# Fitting a minibinder to a plant BRCT domain

How can a small protein cover a greasy patch while satisfying the charged side chains and exposed backbone beside it? That is the problem posed by this site on the BRCT domain of BRCA1-associated RING domain protein 1 from Arabidopsis thaliana. All structures and binding effects here are computed, and none is measured at the bench.

Target sequence: EQTPAFTKELVLCGSALSKSDKKLMESLAVRFNATISRYWNPSVTHVIASTDEKGACTRTLKVLMGILNGKWIINAAWMKASLKASQPVDEEPFEI

Starting binder, 89 residues: MKEIILKGVSLEEVAKYYKSKGYRLEWVPQDPEEPNPAEMWVLIIGDEVEVVILVGYIKKGIVVVSVFSPKSVEEYKKKLKNTKQPDLN

Co-folded model of the target and the binder:
């Protein structure tokens, strides 16, 4: 196994994700040595949510706490893009 | 942000108090995968002043009150445009 070249403190918290997106998050965490948190806590860096056709995500505790604590609230597509790039990509284009 | 822990009260009692003070109450759904038996309410008084979040932990008999500053309120309002509230209440 390669030594990770992109070591960042990534703590991922999924909000209302589909089963397939949760599996994607697990794969991403393994590949990039990221932590997955099932629950909101202040160490969370990224709240990952799916959006509807209007670009809106469901208002949950995780999303609200992420917003109020200045954390990334990003579209689940960020995960697929990061896996394709073999490194975590910029969050900004995926910000909800 | 300031955090206040209230013991010996129910979430319902605390929400009633804030409602009597003119706060607008919004219920926030629990994530179905969250094993935490907490209930959550978002309370906003005057869009320009503060956001108050109440989280009740039924088994512990406590309510945690979180109060966010105007800068946090501004960012909250901006981000809120891209979220949707469930229709149930």
């Amino acid at each position: 196994e390669q030594t990770p070249a992109f070591t960042k403190e990534l703590v991922l918290c999924g909000s209302a994700l589909s089963k397939s997106d949760k599996k994607l998050m697990e794969s991403l965490a393994v590949r990039f040595n990221a932590t997955i948190s099932r629950y909101w806590n202040p160490s969370v860096t990224h709240v990952i949510a799916s959006t509807d056709e209007k670009g809106a995500c469901t208002r949950t505790l995780k999303v609200l706490m992420g917003i109020l604590n200045g954390k990334w609230i990003i579209n689940a597509a960020w995960m697929k893009a990061s896996l394709k790039a073999s490194q975590p990509v910029d969050e900004e284009p995926f910000e909800i | 942000m300031k955090e206040i822990i209230l013991k010996g009260v129910s979430l319902e009692e605390v929400a009633k108090y804030y409602k009597s003070k003119g706060y607008r109450l919004e219920w926030v759904p629990q994530d179905p995968e969250e094993p935490n038996p907490a209930e959550m309410w978002v309370l906003i008084i005057g869009d320009e002043v503060e956001v108050v979040i109440l989280v009740g932990y039924i088994k512990k008999g406590i309510v945690v009150v979180s109060v966010f500053s105007p800068k946090s309120v501004e960012e909250y309002k901006k981000k809120l445009k891209n979220t949707k509230q469930p229709d149930l209440n």

The binder's sheet and second helix cover a target helix bearing Leu61, Leu64, Met65, Ile67 and Leu68, while its tail follows the target loop around Cys57 and Arg59. Each trial mutates the working design, the best binder so far.

## Around the target's hydrophobic helix

What does E75D/Y76S do in the binder's second helix, where Glu75 grazes target Ile67 and Tyr76 rests on target Leu64, Ile67 and Leu68?

Prediction: Binding is essentially unchanged, and the starting design stays. Asp75 has no lasting contact, while Ser76 touches target Ile67 and hydrogen-bonds to its backbone. Binder Leu80 shifts onto target Ile67 and Leu68, perhaps compensating for the ring.

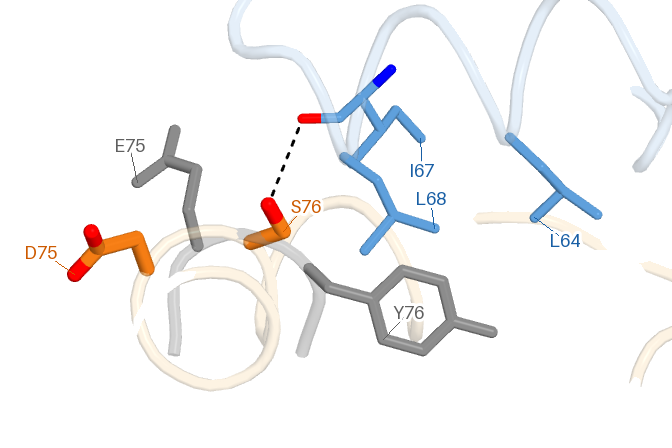
E75D/Y76S beside target Leu64, Ile67 and Leu68, with old side chains gray, new ones orange and target residues blue. Each close-up shows one of several predicted models, with close polar atoms joined by dashes; the discussion ignores those that don't recur across predictions.

What follows from K79P, replacing a lysine in that helix that contacts target Ile67 and forms a salt bridge with target Glu95?

Prediction: The mutation is predicted to diminish binding, and no reliable complex emerges. Proline removes the charge and may distort the helix.

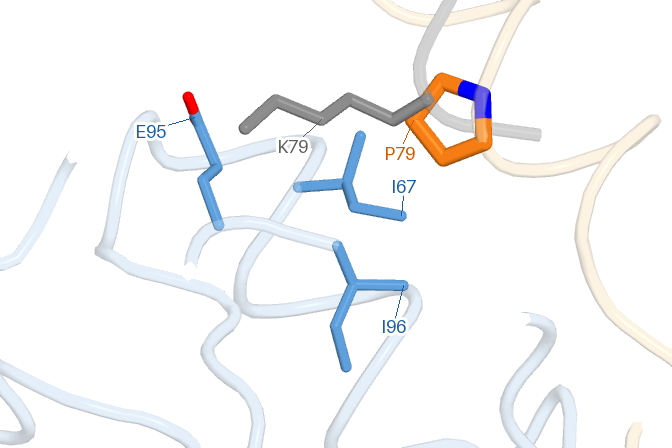
K79P near target Ile67, Glu95 and Ile96.

How does V64T fare in the binder's fifth strand, where Val64 makes no stable target contact?

Prediction: Binding is improved, and V64T enters the working design. Thr64 also stays off the target. Binder Met1 gains target Leu68, and binder Tyr76 trades packing on target Leu64 for a hydrogen bond to its backbone, but other packing is lost. The benefit seems indirect.

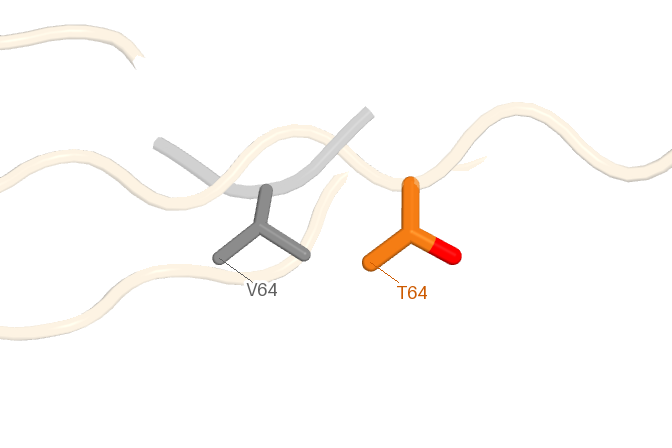
V64T, with the old binder laid onto the new pose and no target residue close enough to draw.

What about F68L, on the same strand, where Phe68 lies against target Met65 and Leu68?

Prediction: Binding is reduced, and the binder cannot be placed with confidence. Leucine is hydrophobic too, so the ring's breadth or shape probably matters.

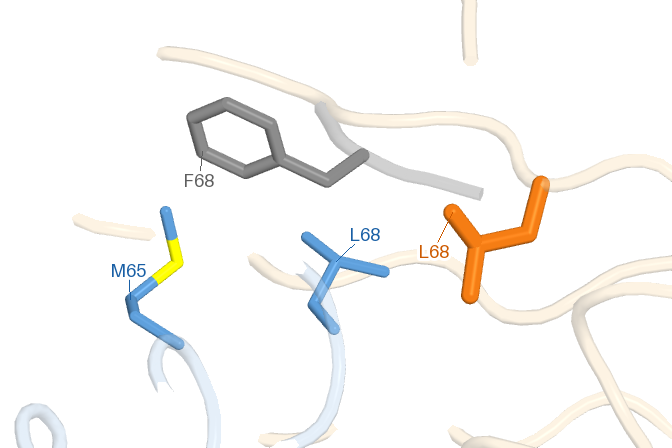
F68L laid onto the earlier pose, beside target Met65 and Leu68.

Does L80I matter in the second helix, where Leu80's backbone hydrogen-bonds to target Arg59?

Prediction: Binding is about unchanged, so leucine stays. Ile80 keeps the bond and adds packing against that arginine. A backbone interaction plausibly tolerates either isomer.

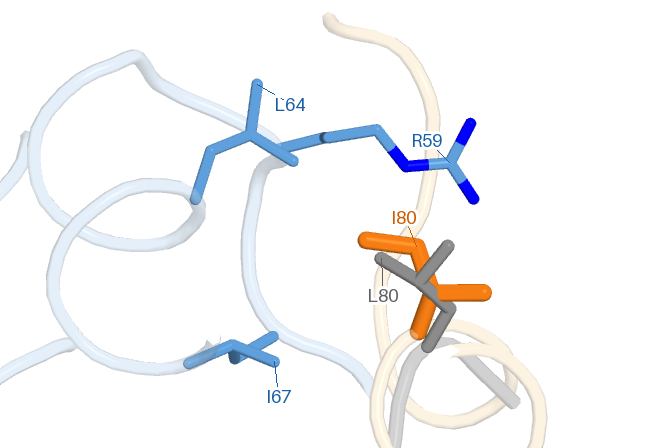
L80I among target Arg59, Leu64 and Ile67.

What does P35R/Y76R do? Binder Pro35, in a loop, touches target Tyr39; Tyr76 bonds to the backbone of target Leu64 and covers target Ile67 and Leu68.

Prediction: The pair is predicted to diminish binding. Arg35 loses steady contact, while Arg76 keeps the packing and bonds to target Ile67's backbone instead. Lost proline packing or added positive charge could be responsible.

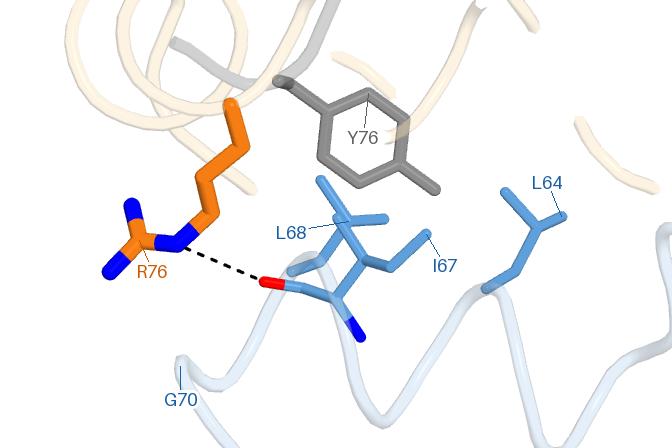
Y76R with target Leu64, Ile67, Leu68 and Gly70.

And Y76L alone, replacing that same tyrosine?

Prediction: Binding is reduced. Leu76 still meets target Ile67 and Leu68, but lacks the hydrogen bond. That is an incomplete explanation, since L80I loses the same bond at no evident cost.

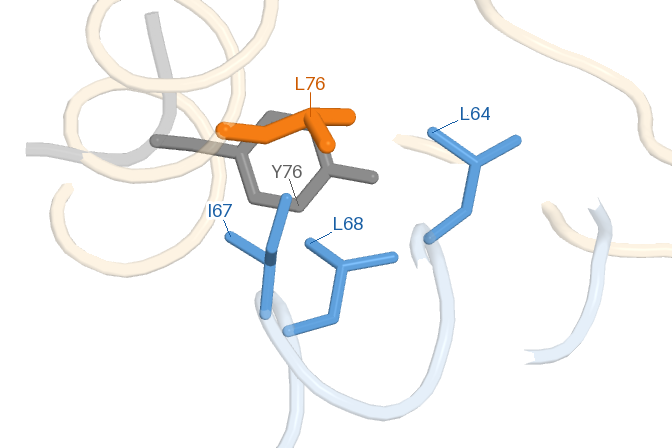
Y76L facing target Leu64, Ile67 and Leu68.

## The polar rim and neighboring strands

What happens with Y76L/K84N? Besides the tyrosine, it replaces the tail's Lys84, which forms a salt bridge with target Asp52, touches target Ala56 and pairs backbones with target Cys57 and Arg59.

Prediction: Together they are predicted to diminish binding. Leu76 packs as before; Asn84 keeps the backbone pairing but offers target Asp52 a neutral hydrogen bond. Because Y76L alone is unfavorable, the share of K84N is unclear.

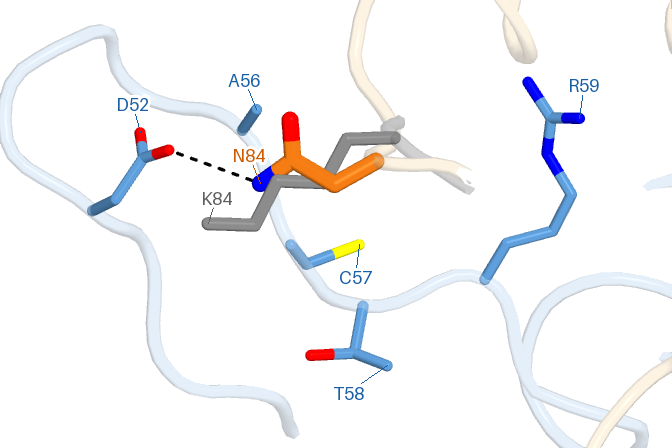
K84N beside target Asp52, Ala56, Cys57, Thr58 and Arg59.

How does V28M play out in the second strand, where Val28 contacts target Thr60 and Leu64?

Prediction: Binding is roughly unchanged, and valine remains. Met28 keeps target Thr60 and swaps target Leu64 for Leu61, apparently an even hydrophobic trade.

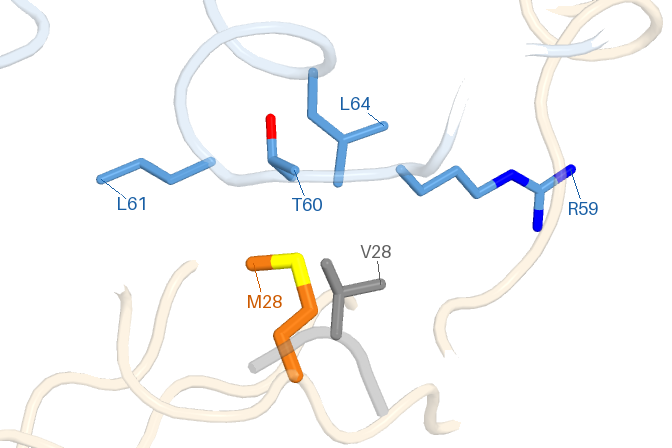
V28M near target Arg59, Thr60, Leu61 and Leu64.

What comes of E34Q/P70A, when binder loop residue Glu34 brushes target Tyr39, Trp40 and Lys62, and fifth-strand Pro70 sits on target Leu68?

Prediction: Binding is reduced. Gln34 makes only glancing contacts, and Ala70 no steady ones. Losing either the charge near target Lys62 or the proline's packing might explain it.

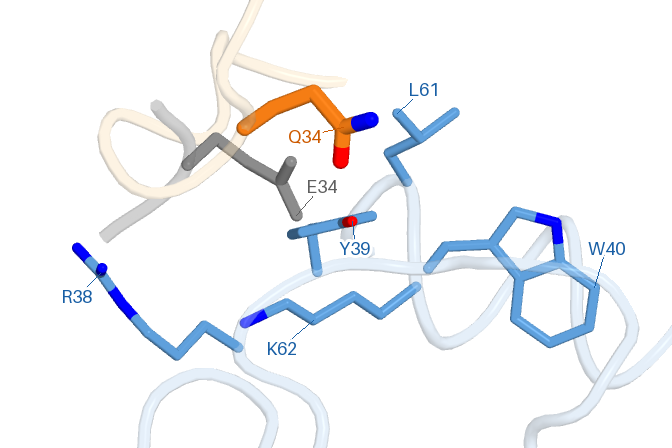
E34Q with target Arg38, Tyr39, Trp40, Leu61 and Lys62.

What if that lightly engaged glutamate alone changes, through E34W?

Prediction: Tryptophan is predicted to diminish binding. It settles against target Tyr39, but binder Val55 leaves target Leu61, among other shifts. Both Glu34 replacements remove an acid near target Lys62, suggesting that the charge helps.

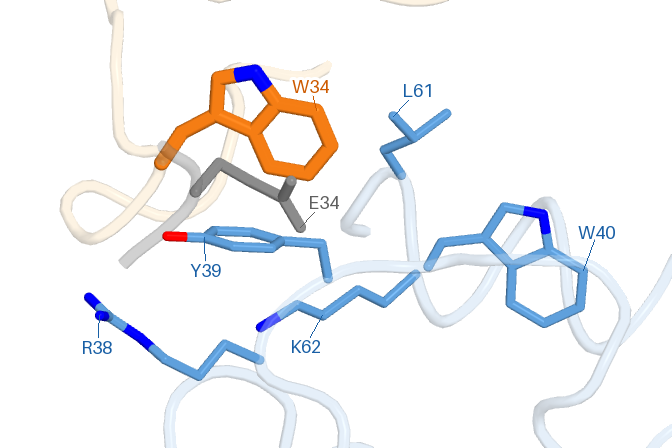
E34W with target Arg38, Tyr39, Trp40, Leu61 and Lys62.

What is the effect of S69D/K79R, where fifth-strand Ser69 skims target Leu68 and helical Lys79 leans on target Ile67?

Prediction: Binding is sharply reduced, with no dependable pose. A carboxylate beside the hydrophobic patch may be costly, though the arginine could also contribute.

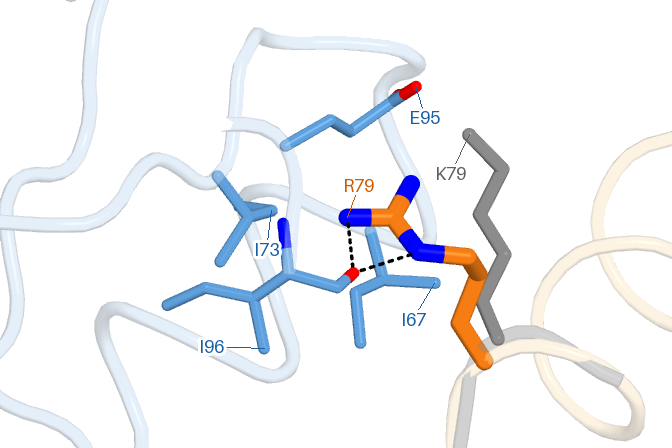
K79R near target Ile67, Ile73, Glu95 and Ile96.

## Along the target's Cys57 to Arg59 loop

What about P29E/I45D, when neither the binder's loop residue Pro29 nor its third-strand Ile45 holds a steady target contact?

Prediction: The pair is predicted to boost binding greatly, and both join V64T in the working design. Glu29 lies against target Thr58 and pairs backbones with target Arg59, while Asp45 stays unengaged. Binder Ala38, Met40 and Ile53 gain hydrophobic contacts, although binder Glu26 loses its salt bridge to target Arg59. Replacing proline frees a backbone NH and may let the loop fit better, but neither mutation is tested alone.

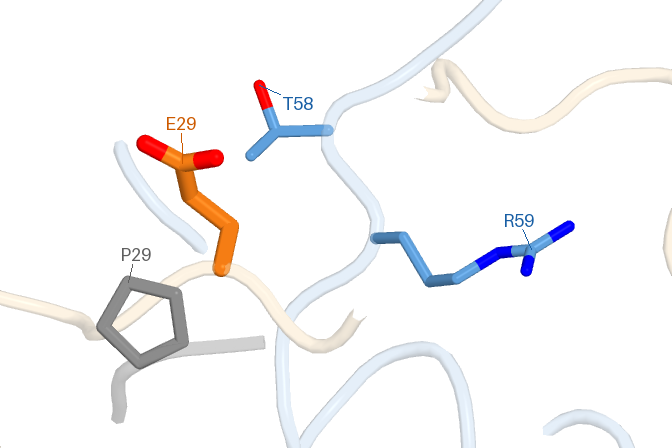
P29E beside target Thr58 and Arg59.

How does the tail respond to N82F/K84M? Both binder residues pair backbones with target Cys57; Asn82 also touches target Ile96, while Lys84 contacts target Ala56 and bridges to target Asp52.

Prediction: Binding is reduced. Backbone bonds and packing persist, and Met84 adds target Thr58, but the salt bridge disappears. That loss is a likely cause, although Phe82 may share the blame.

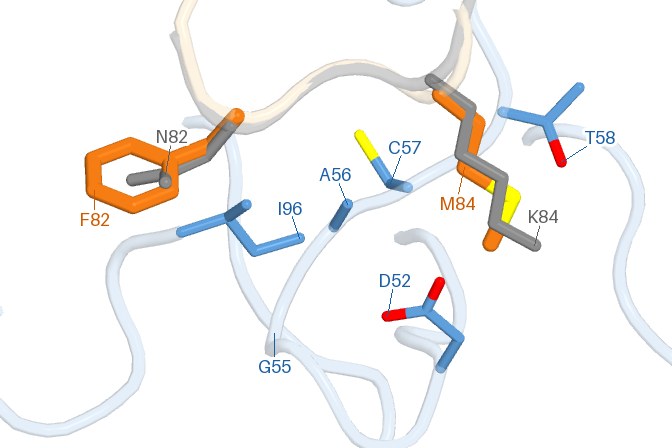
N82F/K84M with target Asp52, Ala56, Cys57, Thr58 and Ile96.

What does F68D/K84L do, replacing the binder's ring on target Met65 and Leu68 and its lysine at target Asp52?

Prediction: Binding is greatly reduced, and no convincing arrangement is found. Putting charge against a greasy surface and deleting a salt bridge are both plausible penalties.

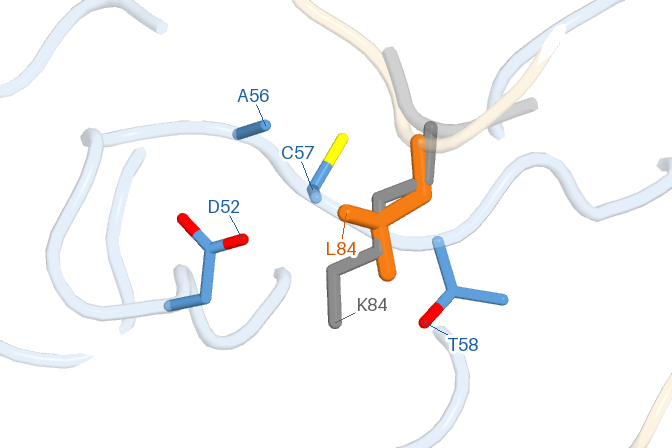
K84L near target Asp52, Ala56, Cys57 and Thr58.

## The edges of the binder's sheet

How does E34D/A38K fare, with binder Glu34 just reaching target Tyr39 and third-strand Ala38 nestled against target Leu61?

Prediction: These mutations are predicted to diminish binding severely, leaving the pose uncertain. A long, charged lysine may not fit where alanine does, but the shorter acid's effect cannot be separated.

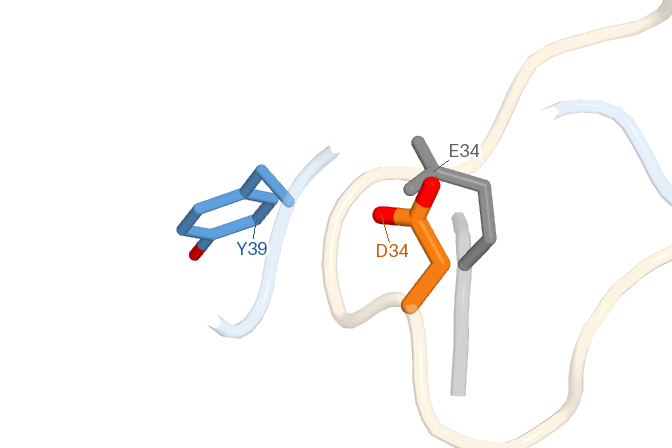
E34D beside target Tyr39.

What follows from E29A/Q85N, when binder Glu29 touches target Thr58 and pairs backbones with target Arg59, on which the tail's Gln85 also rests?

Prediction: Binding is steeply reduced, without a trustworthy pose. Alanine can still make backbone bonds, so the longer side chain at one or both positions probably matters.

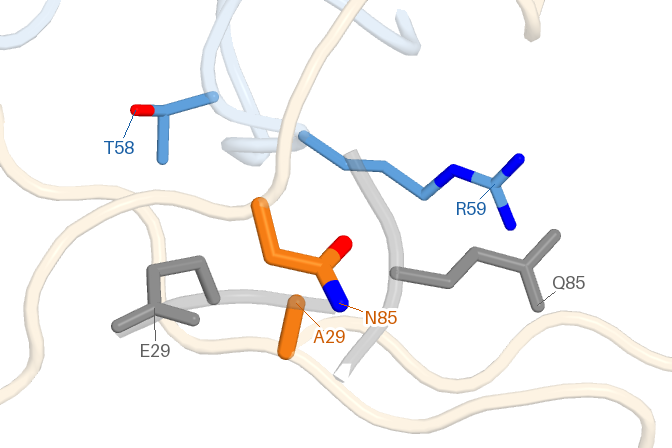
E29A/Q85N laid onto the earlier pose, with target Thr58 and Arg59.

What happens with L43K/P70I, in the third and fifth strands, where neither Leu43 nor Pro70 now contacts the target consistently?

Prediction: Binding is greatly improved, and both mutations are kept. Lys43 makes no steady contact, and Ile70 only grazes target Leu68. Binder Glu34 gains a salt bridge with target Lys62, while binder Leu80 leaves target Ile67. These contacts hardly explain so large a gain; isoleucine may suit the strand better than proline, but the credit cannot be divided.

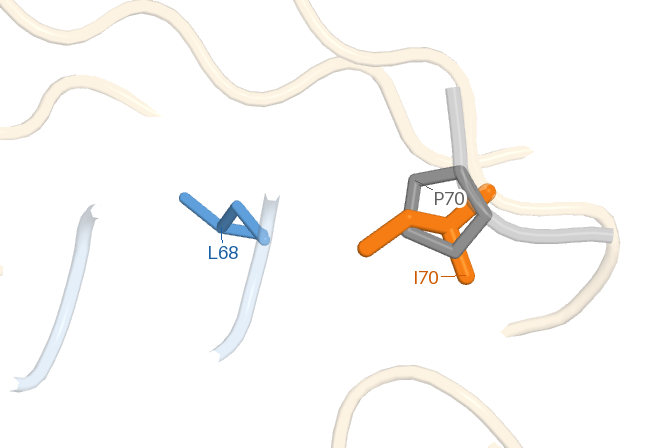
P70I beside target Leu68.

## The interface as a whole

The best design carries P29E/L43K/I45D/V64T/P70I. Its modelled interface is confident, and its predicted binding is far better than the starting binder's.

Final sequence: MKEIILKGVSLEEVAKYYKSKGYRLEWVEQDPEEPNPAEMWVKIDGDEVEVVILVGYIKKGIVTVSVFSIKSVEEYKKKLKNTKQPDLN

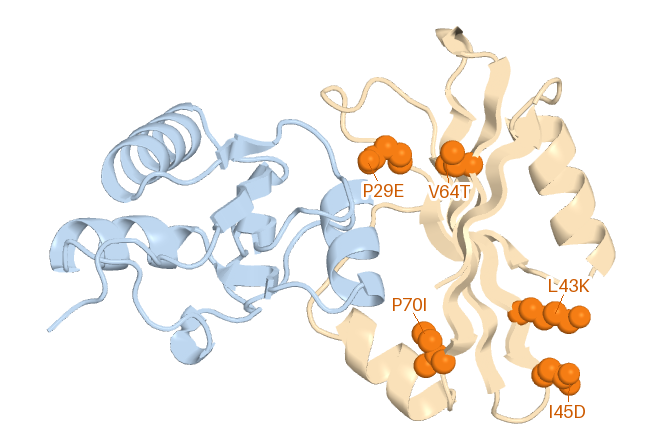
The final complex, with the target pale blue, the binder pale orange and side chains that differ from the start as orange spheres.

What does this target want from a binder? The predictions favor nonpolar cover for its helix: binder Trp27, Met40 and Val55 over target Leu61 and Leu64, and binder Ile53 and an aromatic Phe68 over target Met65 and Leu68. Binder Lys79 covers target Ile67.

Around that core, they favor backbone pairing and matched charges. Binder Asn82 and Lys84 pair with the target loop, while binder Trp27, Leu80, Thr83 and Gln85 surround target Arg59. Binder Glu29 ends up hydrogen-bonded to the backbone of target Leu61. Binder Lys84, Glu33 and Glu34 complement target Asp52, Lys22 and Lys62, respectively.

Single mutations argue against leucine at binder positions 68 and 76, proline at 79 and tryptophan at 34. Paired mutations caution, less decisively, against charge at 38, 68 or 69, a neutral residue at 84, and shorter side chains at 29 and 85. Every predicted gain comes from mutating positions without a steady target contact at the time, so the predictions favor preserving the main contacts while varying the scaffold around them.